An arginine on a loop just beyond the target's first helix marks this site on a Clostridia replication-relaxation protein. Nearby, the helix exposes leucine and phenylalanine side chains, while neighbouring strands and loops supply isoleucines, tyrosines and charged groups.

Target sequence: MNLLEKEILFMVSRLRCLTESQFNKIYNYKRESKRKTLRKTLRRMCNDYILVKFPCNINYRGYKENSYLYYINGSCEYYEGDDLIKTLIGSDVAVRLKLANFEMVRFYRNINIGEHNYNLYIEYIDTFYRRKQVLFDIVFNDKIDLSKYETLKFDIQRTTIPFFMMPNVIVVTNNLKEYSNLEYVPKNVFFTDTSLQNLFKYL

Starting 75-residue minibinder: MEEYSKKEAKKEVVEHLAKITYKDGHDTDDDWRKAERLIELLEIVMDPKDESEFIITIDDKGEIMDVEVIKPLKR

This is the structural model for those sequences.
């Protein structure tokens, strides 16, 4: 196996699944010849039964993806619908951290903190060597229950994760406009769309 | 002691790697080291230079510890 194949396999093992578009972002491939090399490598890994691929045609929830989706062959779960979109958004966060040269120390999906589930927990080191903890919720309905976040300071005392700070909660929504004019928002809660356009304001 | 063909050894290592990816709440240094190790072992199995058999060492928890190549005698 060459270096690119090992890196691809490591990233898929860490993130559960990735699209060709996400790989292109990680490697910053702007030239077509480089993108062709990536595609040939991914095809070879599928032909060798290391990866499995599925067509991915998403254009809803404010999320757009029209490339092949890759898993490790024999994966326990193959996502679809809203679960797939939420998974890919979580992978997009990891991609954005990698591109910013942040070190991702921990990456937990679907974690309970107290009595509440969060889509993503990330512990990371930024480019100033500061260690931080952050939570993500990904919500595709018309209502977000802000009371969930008001208990967070107590919930973080009731989990196996050793919190050393009050984490920010980044709420990813396809209805960002609905939350731009709220009278009250908990201090540590921030909103972004499914493209993560405001992500680094809140990290 | 079990001897594995290249196809069987590849399947075994890939299946173990796939299982690591789905552990909720555990993206620890140990999980990263296990994934990195399994990728190294897969590289050993995928060596394009020869067709060999393999011995896979599995611990009492069912985790792959090592893969050794058994090279056939050259003719």
């Amino acid at each position: 196996m060459n270096l690119l194949e090992k890196e691809i396999l490591f990233m898929v093992s860490r993130l559960r699944c990735l699209t060709e578009s996400q790989f292109n972002k990680i490697y910053n491939y702007k030239r077509e010849s480089k993108r062709k090399t990536l595609r040939k490598t991914l095809r070879r890994m599928c032909n060798d039964y290391i990866l499995v691929k599925f067509p991915c045609n998403i254009n809803y929830r404010g999320y757009k993806e029209n490339s092949y989706l890759y898993y490790i062959n024999g994966s326990c779960e193959y996502y679809e619908g809203d679960d797939l979109i939420k998974t890919l958004i979580g992978s997009d966060v990891a991609v954005r951290l990698k591109l910013a040269n942040f070190e991702m120390v921990r990456f937990y999906r679907n974690i309970n903190i107290g009595e509440h589930n969060y889509n993503l927990y990330i512990e990371y080191i930024d480019t100033f060597y500061r260690r931080k903890q952050v939570l993500f919720d990904i919500v595709f309905n018309d209502k977000i229950d802000l009371s969930k976040y008001e208990t967070l300071k107590f919930d973080i005392q009731r989990t196996t994760i050793p919190f050393f700070m009050m984490p920010n909660v980044i709420v990813v929504t396809n209805n960002l406009k609905e939350y731009s004019n709220l009278e009250y928002v908990p201090k540590n809660v921030f909103f972004t769309d499914t493209s993560l356009q405001n992500l680094f304001k809140y990290l | 002691m079990e001897e594995y063909s290249k196809k069987e050894a590849k399947k075994e290592v890939v299946e173990h790697l796939a299982k690591i990816t789905y552990k909720d709440g555990h993206d620890t240094d140990d999980d990263w080291r296990k994934a990195e190790r399994l990728i190294e072992l897969l590289e050993i199995v995928m060596d394009p230079k020869d067709e060999s058999e393999f011995i896979i060492t599995i611990d009492d928890k069912g985790e792959i510890m090592d893969v050794e190549v058994i090279k056939p005698l050259k003719r």

All structures and binding changes described here come from computation, and none has been checked by measurement.

The binder's first helix lays Val14, Leu17 and Ala18 against a surface that includes target Ile50 and Ile72, and brings Thr21 and Tyr22 up to target Arg16. A loop leads into the second helix, which runs past target Phe10, Leu9, Lys6 and Met1. Mutations always refer to the binder. Each mutant is made from, and compared with, the best design so far, called the reference.

Tyr22→Phe/Leu42→Phe is predicted to diminish binding sharply. Without its hydroxyl, the first-helix ring at 22 stays against target Arg16 but loses its hydrogen bond to the backbone of target Glu77. Phe42, in the second helix, reaches target Leu9, while binder Val14, Leu17 and Met46 each give up a hydrophobic contact. Either the missing bond or the added bulk could be responsible.

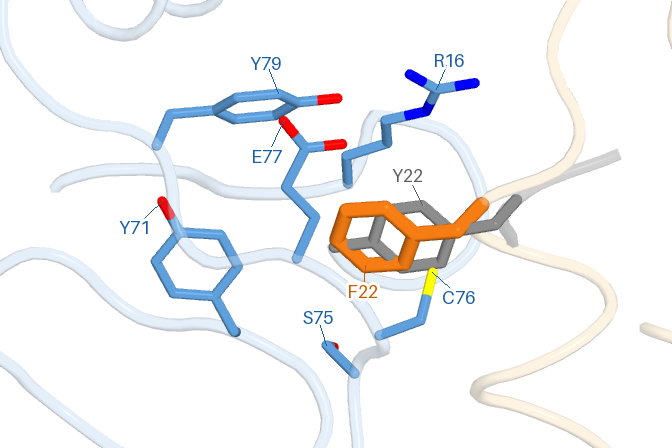
Tyr22→Phe beside target Arg16, Tyr71 and Glu77, with the old side chain gray, the new one orange and target residues blue. Each close-up shows one of several predicted models, with close polar atoms joined by dashes; some don't hold up in repeat predictions, and the text doesn't count them.

For Gly25→Phe/Trp32→Pro, predicted affinity is much lower. The new loop phenylalanine meets target Arg16, but proline only grazes target Phe10, where the tryptophan lay against both Phe10 and Arg14. The binder also shifts on the target. Proline probably strains the second helix as well as removing a broad aromatic surface.

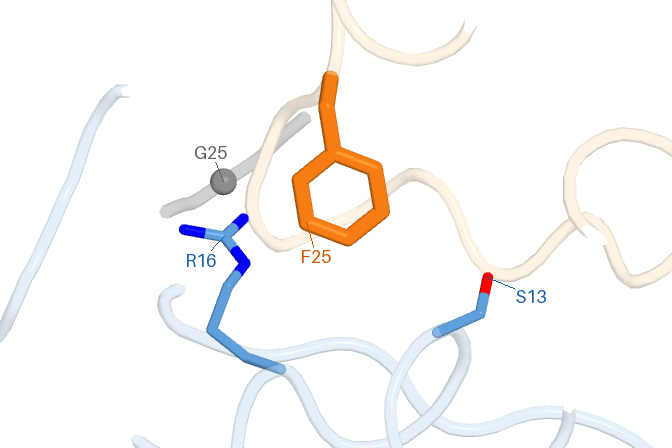
Gly25→Phe near target Ser13 and Arg16, with the old binder superposed on the new pose.

Leu17→Thr/Trp32→Lys gives far lower predicted affinity. Leu17 had covered target Leu9, Ser13 and Ile72, and Trp32 had covered target Phe10. The mutant cannot be placed reliably, so its contacts are unknown, but making both positions polar plausibly weakens the hold of both helices.

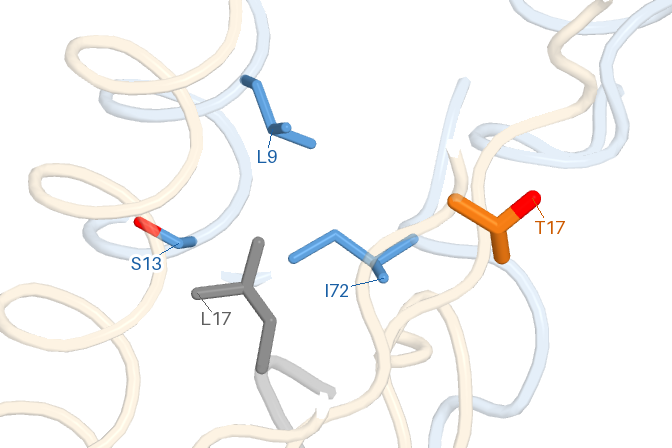
Leu17→Thr on the reference pose, with target Leu9, Ser13 and Ile72.

Glu36→Gly/Glu43→His, both in the second helix, is predicted to diminish binding greatly. Glycine abandons target Phe10 and is a poor helix former. His43 hydrogen-bonds to the backbone of target Met1 but forfeits the salt bridge to target Lys6. Binder Glu40 takes up that pairing, apparently without making good the losses.

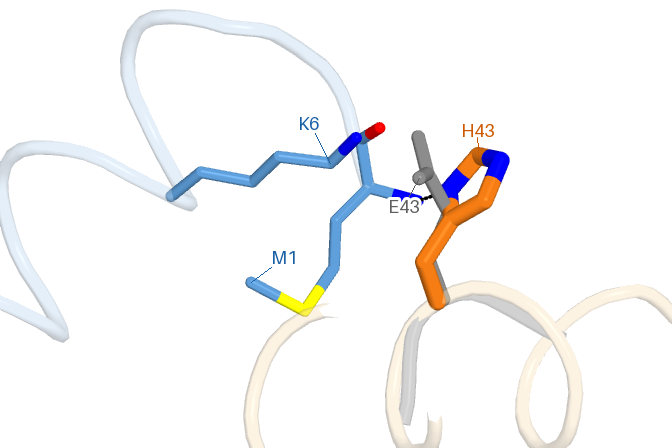
Glu43→His beside target Met1 and Lys6.

With Asp24→Asn/Leu42→Phe, predicted affinity falls steeply. In the loop, the salt bridge to target Arg16 becomes a hydrogen bond from a neutral amide. Phe42 again reaches target Leu9, and binder Met46 now leaves target Asp48 and Ile50. Both Phe42 mutants disturb Met46, which suggests crowding, although the lost charge may also matter.

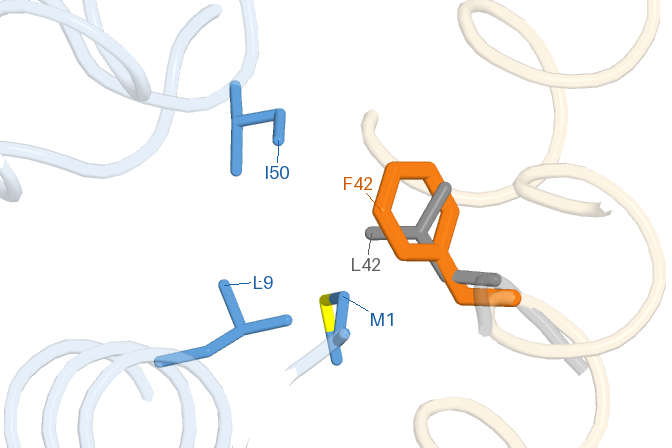
Leu42→Phe among target Met1, Leu9 and Ile50.

Glu36→Ala/Met46→Asn is predicted to diminish binding. Alanine no longer holds contact with target Phe10. Near the end of the second helix, the short, polar asparagine only brushes target Met1 and Ile50, which methionine had covered along with Asp48. Both positions seem to benefit from reach.

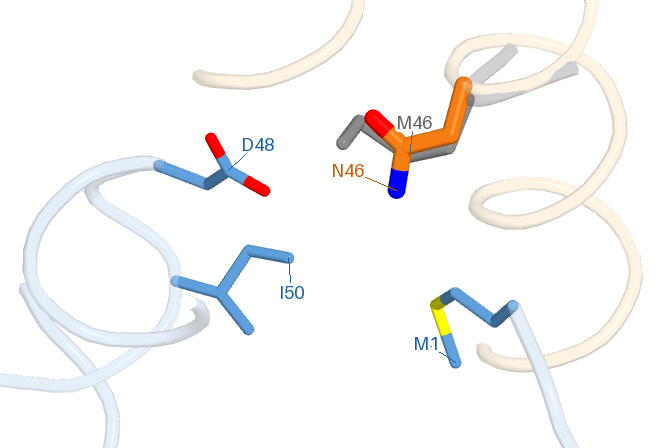
Asp48, Met1 and Ile50 of the target around the Met46→Asn mutation.

Predicted affinity for Lys10→Asp/His26→Val is far lower, and the binder's placement becomes uncertain. Lys10, in the first helix, had hydrogen-bonded to the backbone of target Asp48, and an aspartate there might be repelled. His26, in the loop, had only slight contact with target Tyr108, which says little about its part in the result.

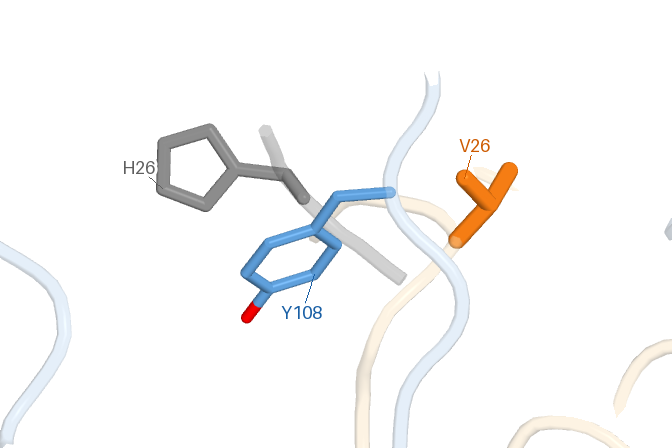
His26→Val on the reference pose, beside target Tyr108.

Leu17→Glu/Asp27→Lys is predicted to diminish binding severely, leaving no dependable model of the complex. Glutamate would bring a charge against target Leu9 and Ile72. Lysine replaces a loop aspartate that bonded to the backbone of target Phe107, and would put a positive charge near target arginines. Either could be costly.

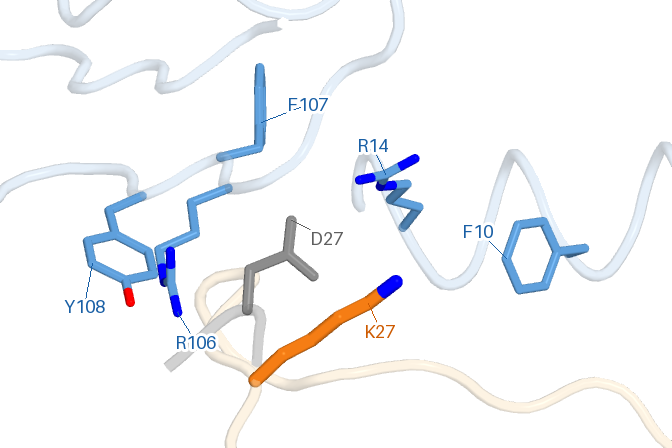
Asp27→Lys on the reference pose, near target Arg14, Arg106, Phe107 and Tyr108.

Trp32→His/Glu43→Gln also has much lower predicted affinity and no well-defined placement. Histidine offers a smaller, more polar ring to target Phe10 and Arg14, and glutamine cannot form a salt bridge with target Lys6. Preserving rough shape appears insufficient for this pair.

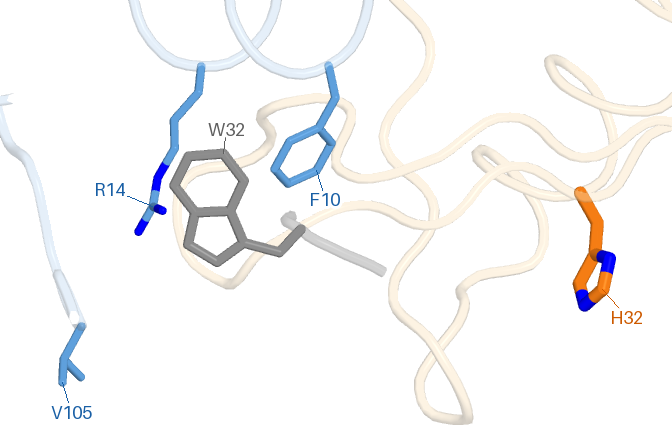
Trp32→His on the reference pose, beside target Phe10 and Arg14.

For Ile39→Val/Glu43→Trp, the prediction is a large loss of binding, again without a trustworthy arrangement of the two chains. Valine shortens a second-helix side chain that lay among target Lys6, Leu9 and Phe10, while tryptophan puts uncharged bulk where the salt bridge was. Their effects cannot be separated.

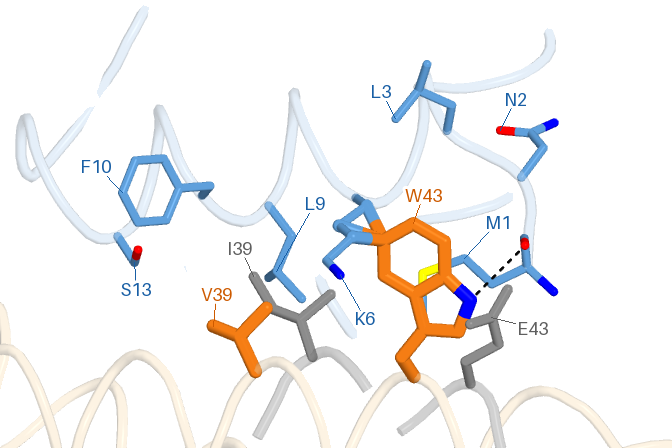
Ile39→Val/Glu43→Trp near target Met1, Lys6, Leu9 and Phe10.

Asp27→Asn/Glu36→Lys is predicted to boost binding. Asn27 leaves target Phe107 and Tyr108 and hydrogen-bonds to target Arg16. Lys36 keeps the contact with target Phe10, suggesting that a long side chain serves there with either charge. Binder Tyr22 trades its bond to target Glu77 for bonds to the backbone of target Arg16 and Ile72. This reorganisation may explain the gain, and both mutations enter the reference.

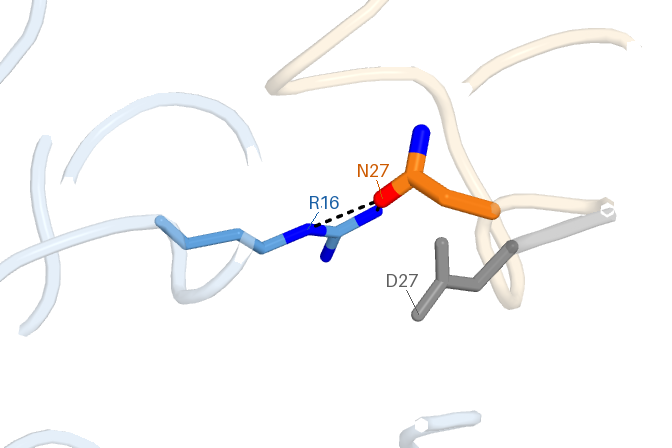
Asp27→Asn beside target Arg16, with the old binder superposed on the new pose.

With Thr21→Ile/Pro48→Ser, predicted affinity is higher. Ile21 keeps threonine's contacts with target Ser13 and Arg16, including the backbone hydrogen bond, and neither proline nor serine at binder loop position 48 engages the target steadily. Binder Lys11 and Glu15 gain contacts with target Tyr49, but the mutated residues' own contacts do not explain the improvement. Both mutations are carried into the reference.

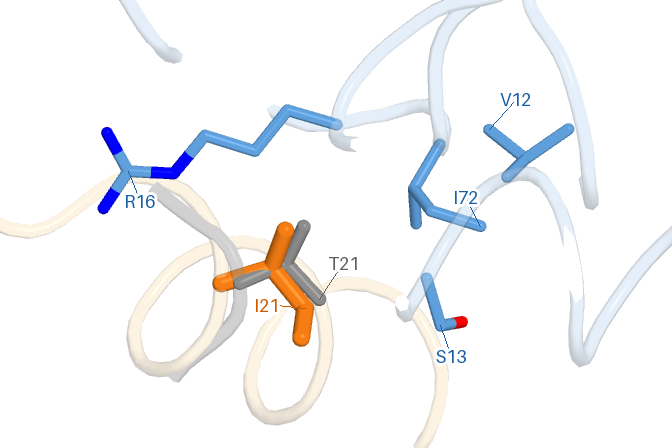
Thr21→Ile among target Val12, Ser13, Arg16 and Ile72.

Ile21→His/Lys23→Glu is predicted to diminish binding substantially. His21 loses target Ser13 and makes only glancing contact with target Arg16, and the backbone hydrogen bonds from binder positions 21 and 23 to that arginine both disappear. The ring may fit poorly and displace the adjoining loop. An added acid near an arginine evidently need not pair with it.

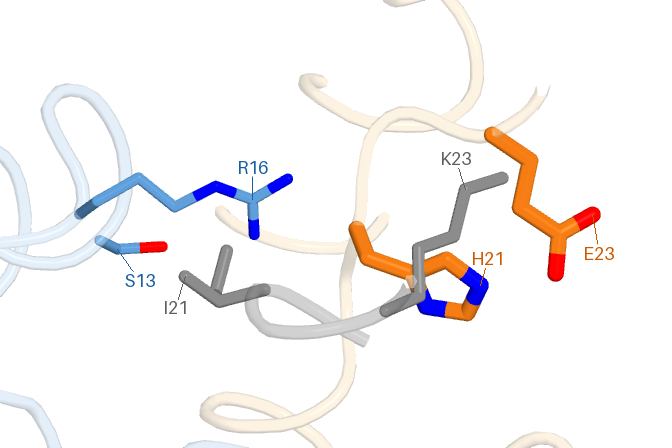
Ile21→His/Lys23→Glu beside target Ser13 and Arg16.

Leu17→Ile/Ile21→Val leaves predicted affinity about the same, and the reference is kept. Ile17 still meets target Ile72, and Val21 preserves the contacts with target Ser13 and Arg16. Branched aliphatic residues seem interchangeable here. Binder Lys11 and Glu15 lose their links to target Tyr49, so these look dispensable.

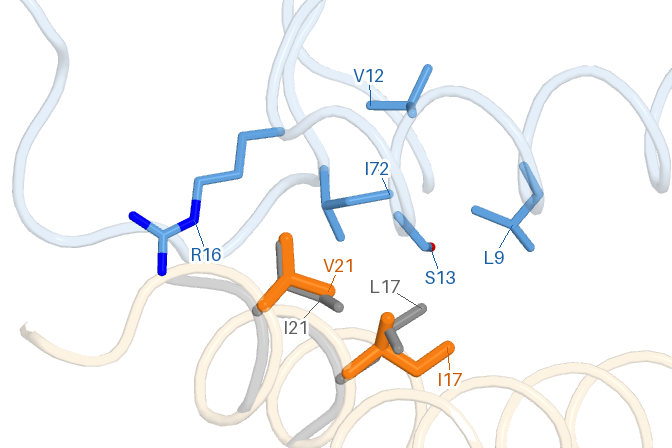
Leu17→Ile/Ile21→Val among target Leu9, Ser13, Arg16 and Ile72.

Predicted affinity is likewise essentially unchanged for Lys10→Leu/Ile21→Thr, which is not adopted. Leu10 gives up target Asp48, while binder Glu15 moves from target Tyr49 to Gly74 and Ser75, perhaps in compensation. Thr21 retains the contacts of isoleucine. Its return at no net cost cautions against crediting the earlier gain to Ile21 alone.

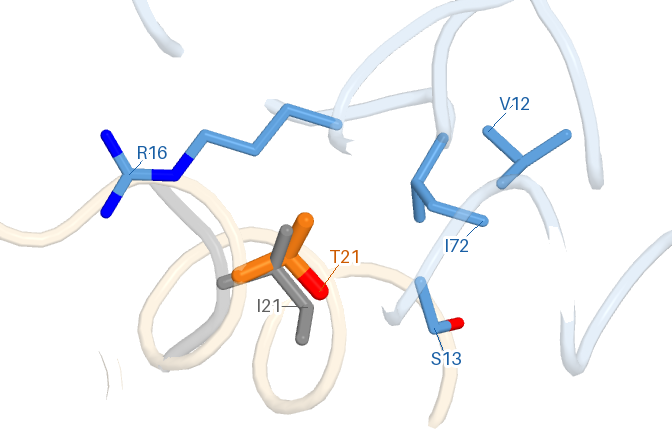
Ile21→Thr among target Val12, Ser13, Arg16 and Ile72.

Ala18→Asp/His26→Glu is predicted to diminish binding heavily, and no convincing placement emerges. Ala18 had sat close against target Ile72 and Gly74, where a carboxylate would probably be cramped and poorly solvated. In this reference, His26 lies against target Tyr108, Arg109 and Ile111, so losing its ring may contribute too.

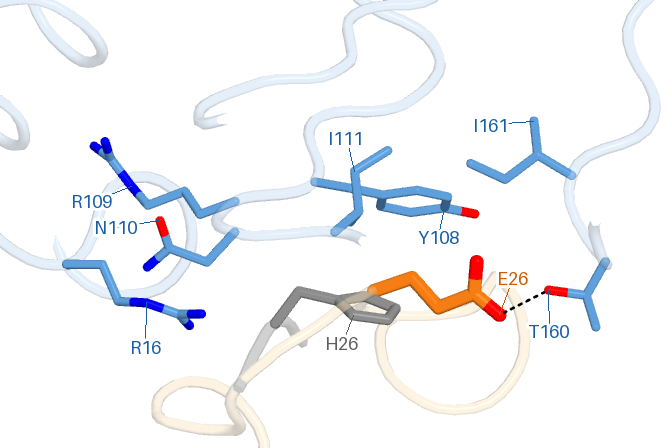
His26→Glu near target Tyr108, Arg109 and Ile111.

The best design overall carries Thr21→Ile/Asp27→Asn/Glu36→Lys/Pro48→Ser. Its predicted affinity is far higher than that of the starting binder, and its interface is modelled with confidence.

Final sequence: MEEYSKKEAKKEVVEHLAKIIYKDGHNTDDDWRKAKRLIELLEIVMDSKDESEFIITIDDKGEIMDVEVIKPLKR

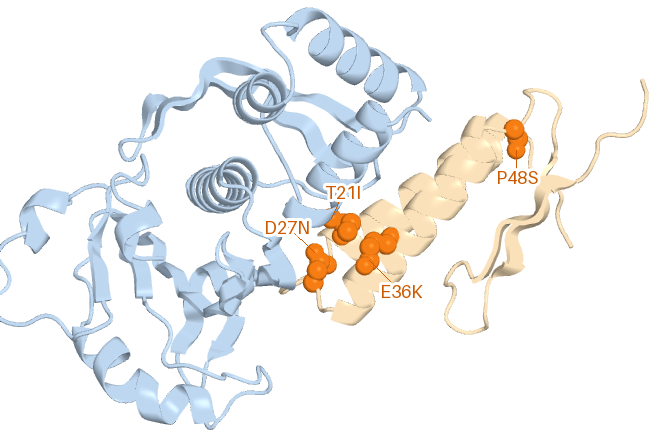
The final complex, with the target pale blue, the binder pale orange and side chains that differ from the start as orange spheres.

Because the mutations came in pairs, preferences at single positions remain inferences. The predictions favor a binder that surrounds target Arg16 with hydrogen bonds, from the backbone at binder positions 21, 23 and 25 and from Tyr22 and Asn27. Position 21 suits a β-branched residue, whether isoleucine, valine or threonine. Target Ile72 is best met by leucine or isoleucine at binder position 17 and a small alanine at 18, while binder His26 covers target Tyr108 and Ile111.

Along the second helix, the predictions favor Trp32, Ile39 and a long side chain such as Lys36 around target Phe10, Leu42 and Met46 against target Ile50, and Glu43 opposite target Lys6. Binder Lys10 and the contacts with target Tyr49 appear more flexible. The changes to avoid, judging by the pairs they appeared in, are polar or charged residues at binder positions 17 and 18, rings at 21 or 42, short side chains at 36 or 46, and replacement of Trp32 or Glu43.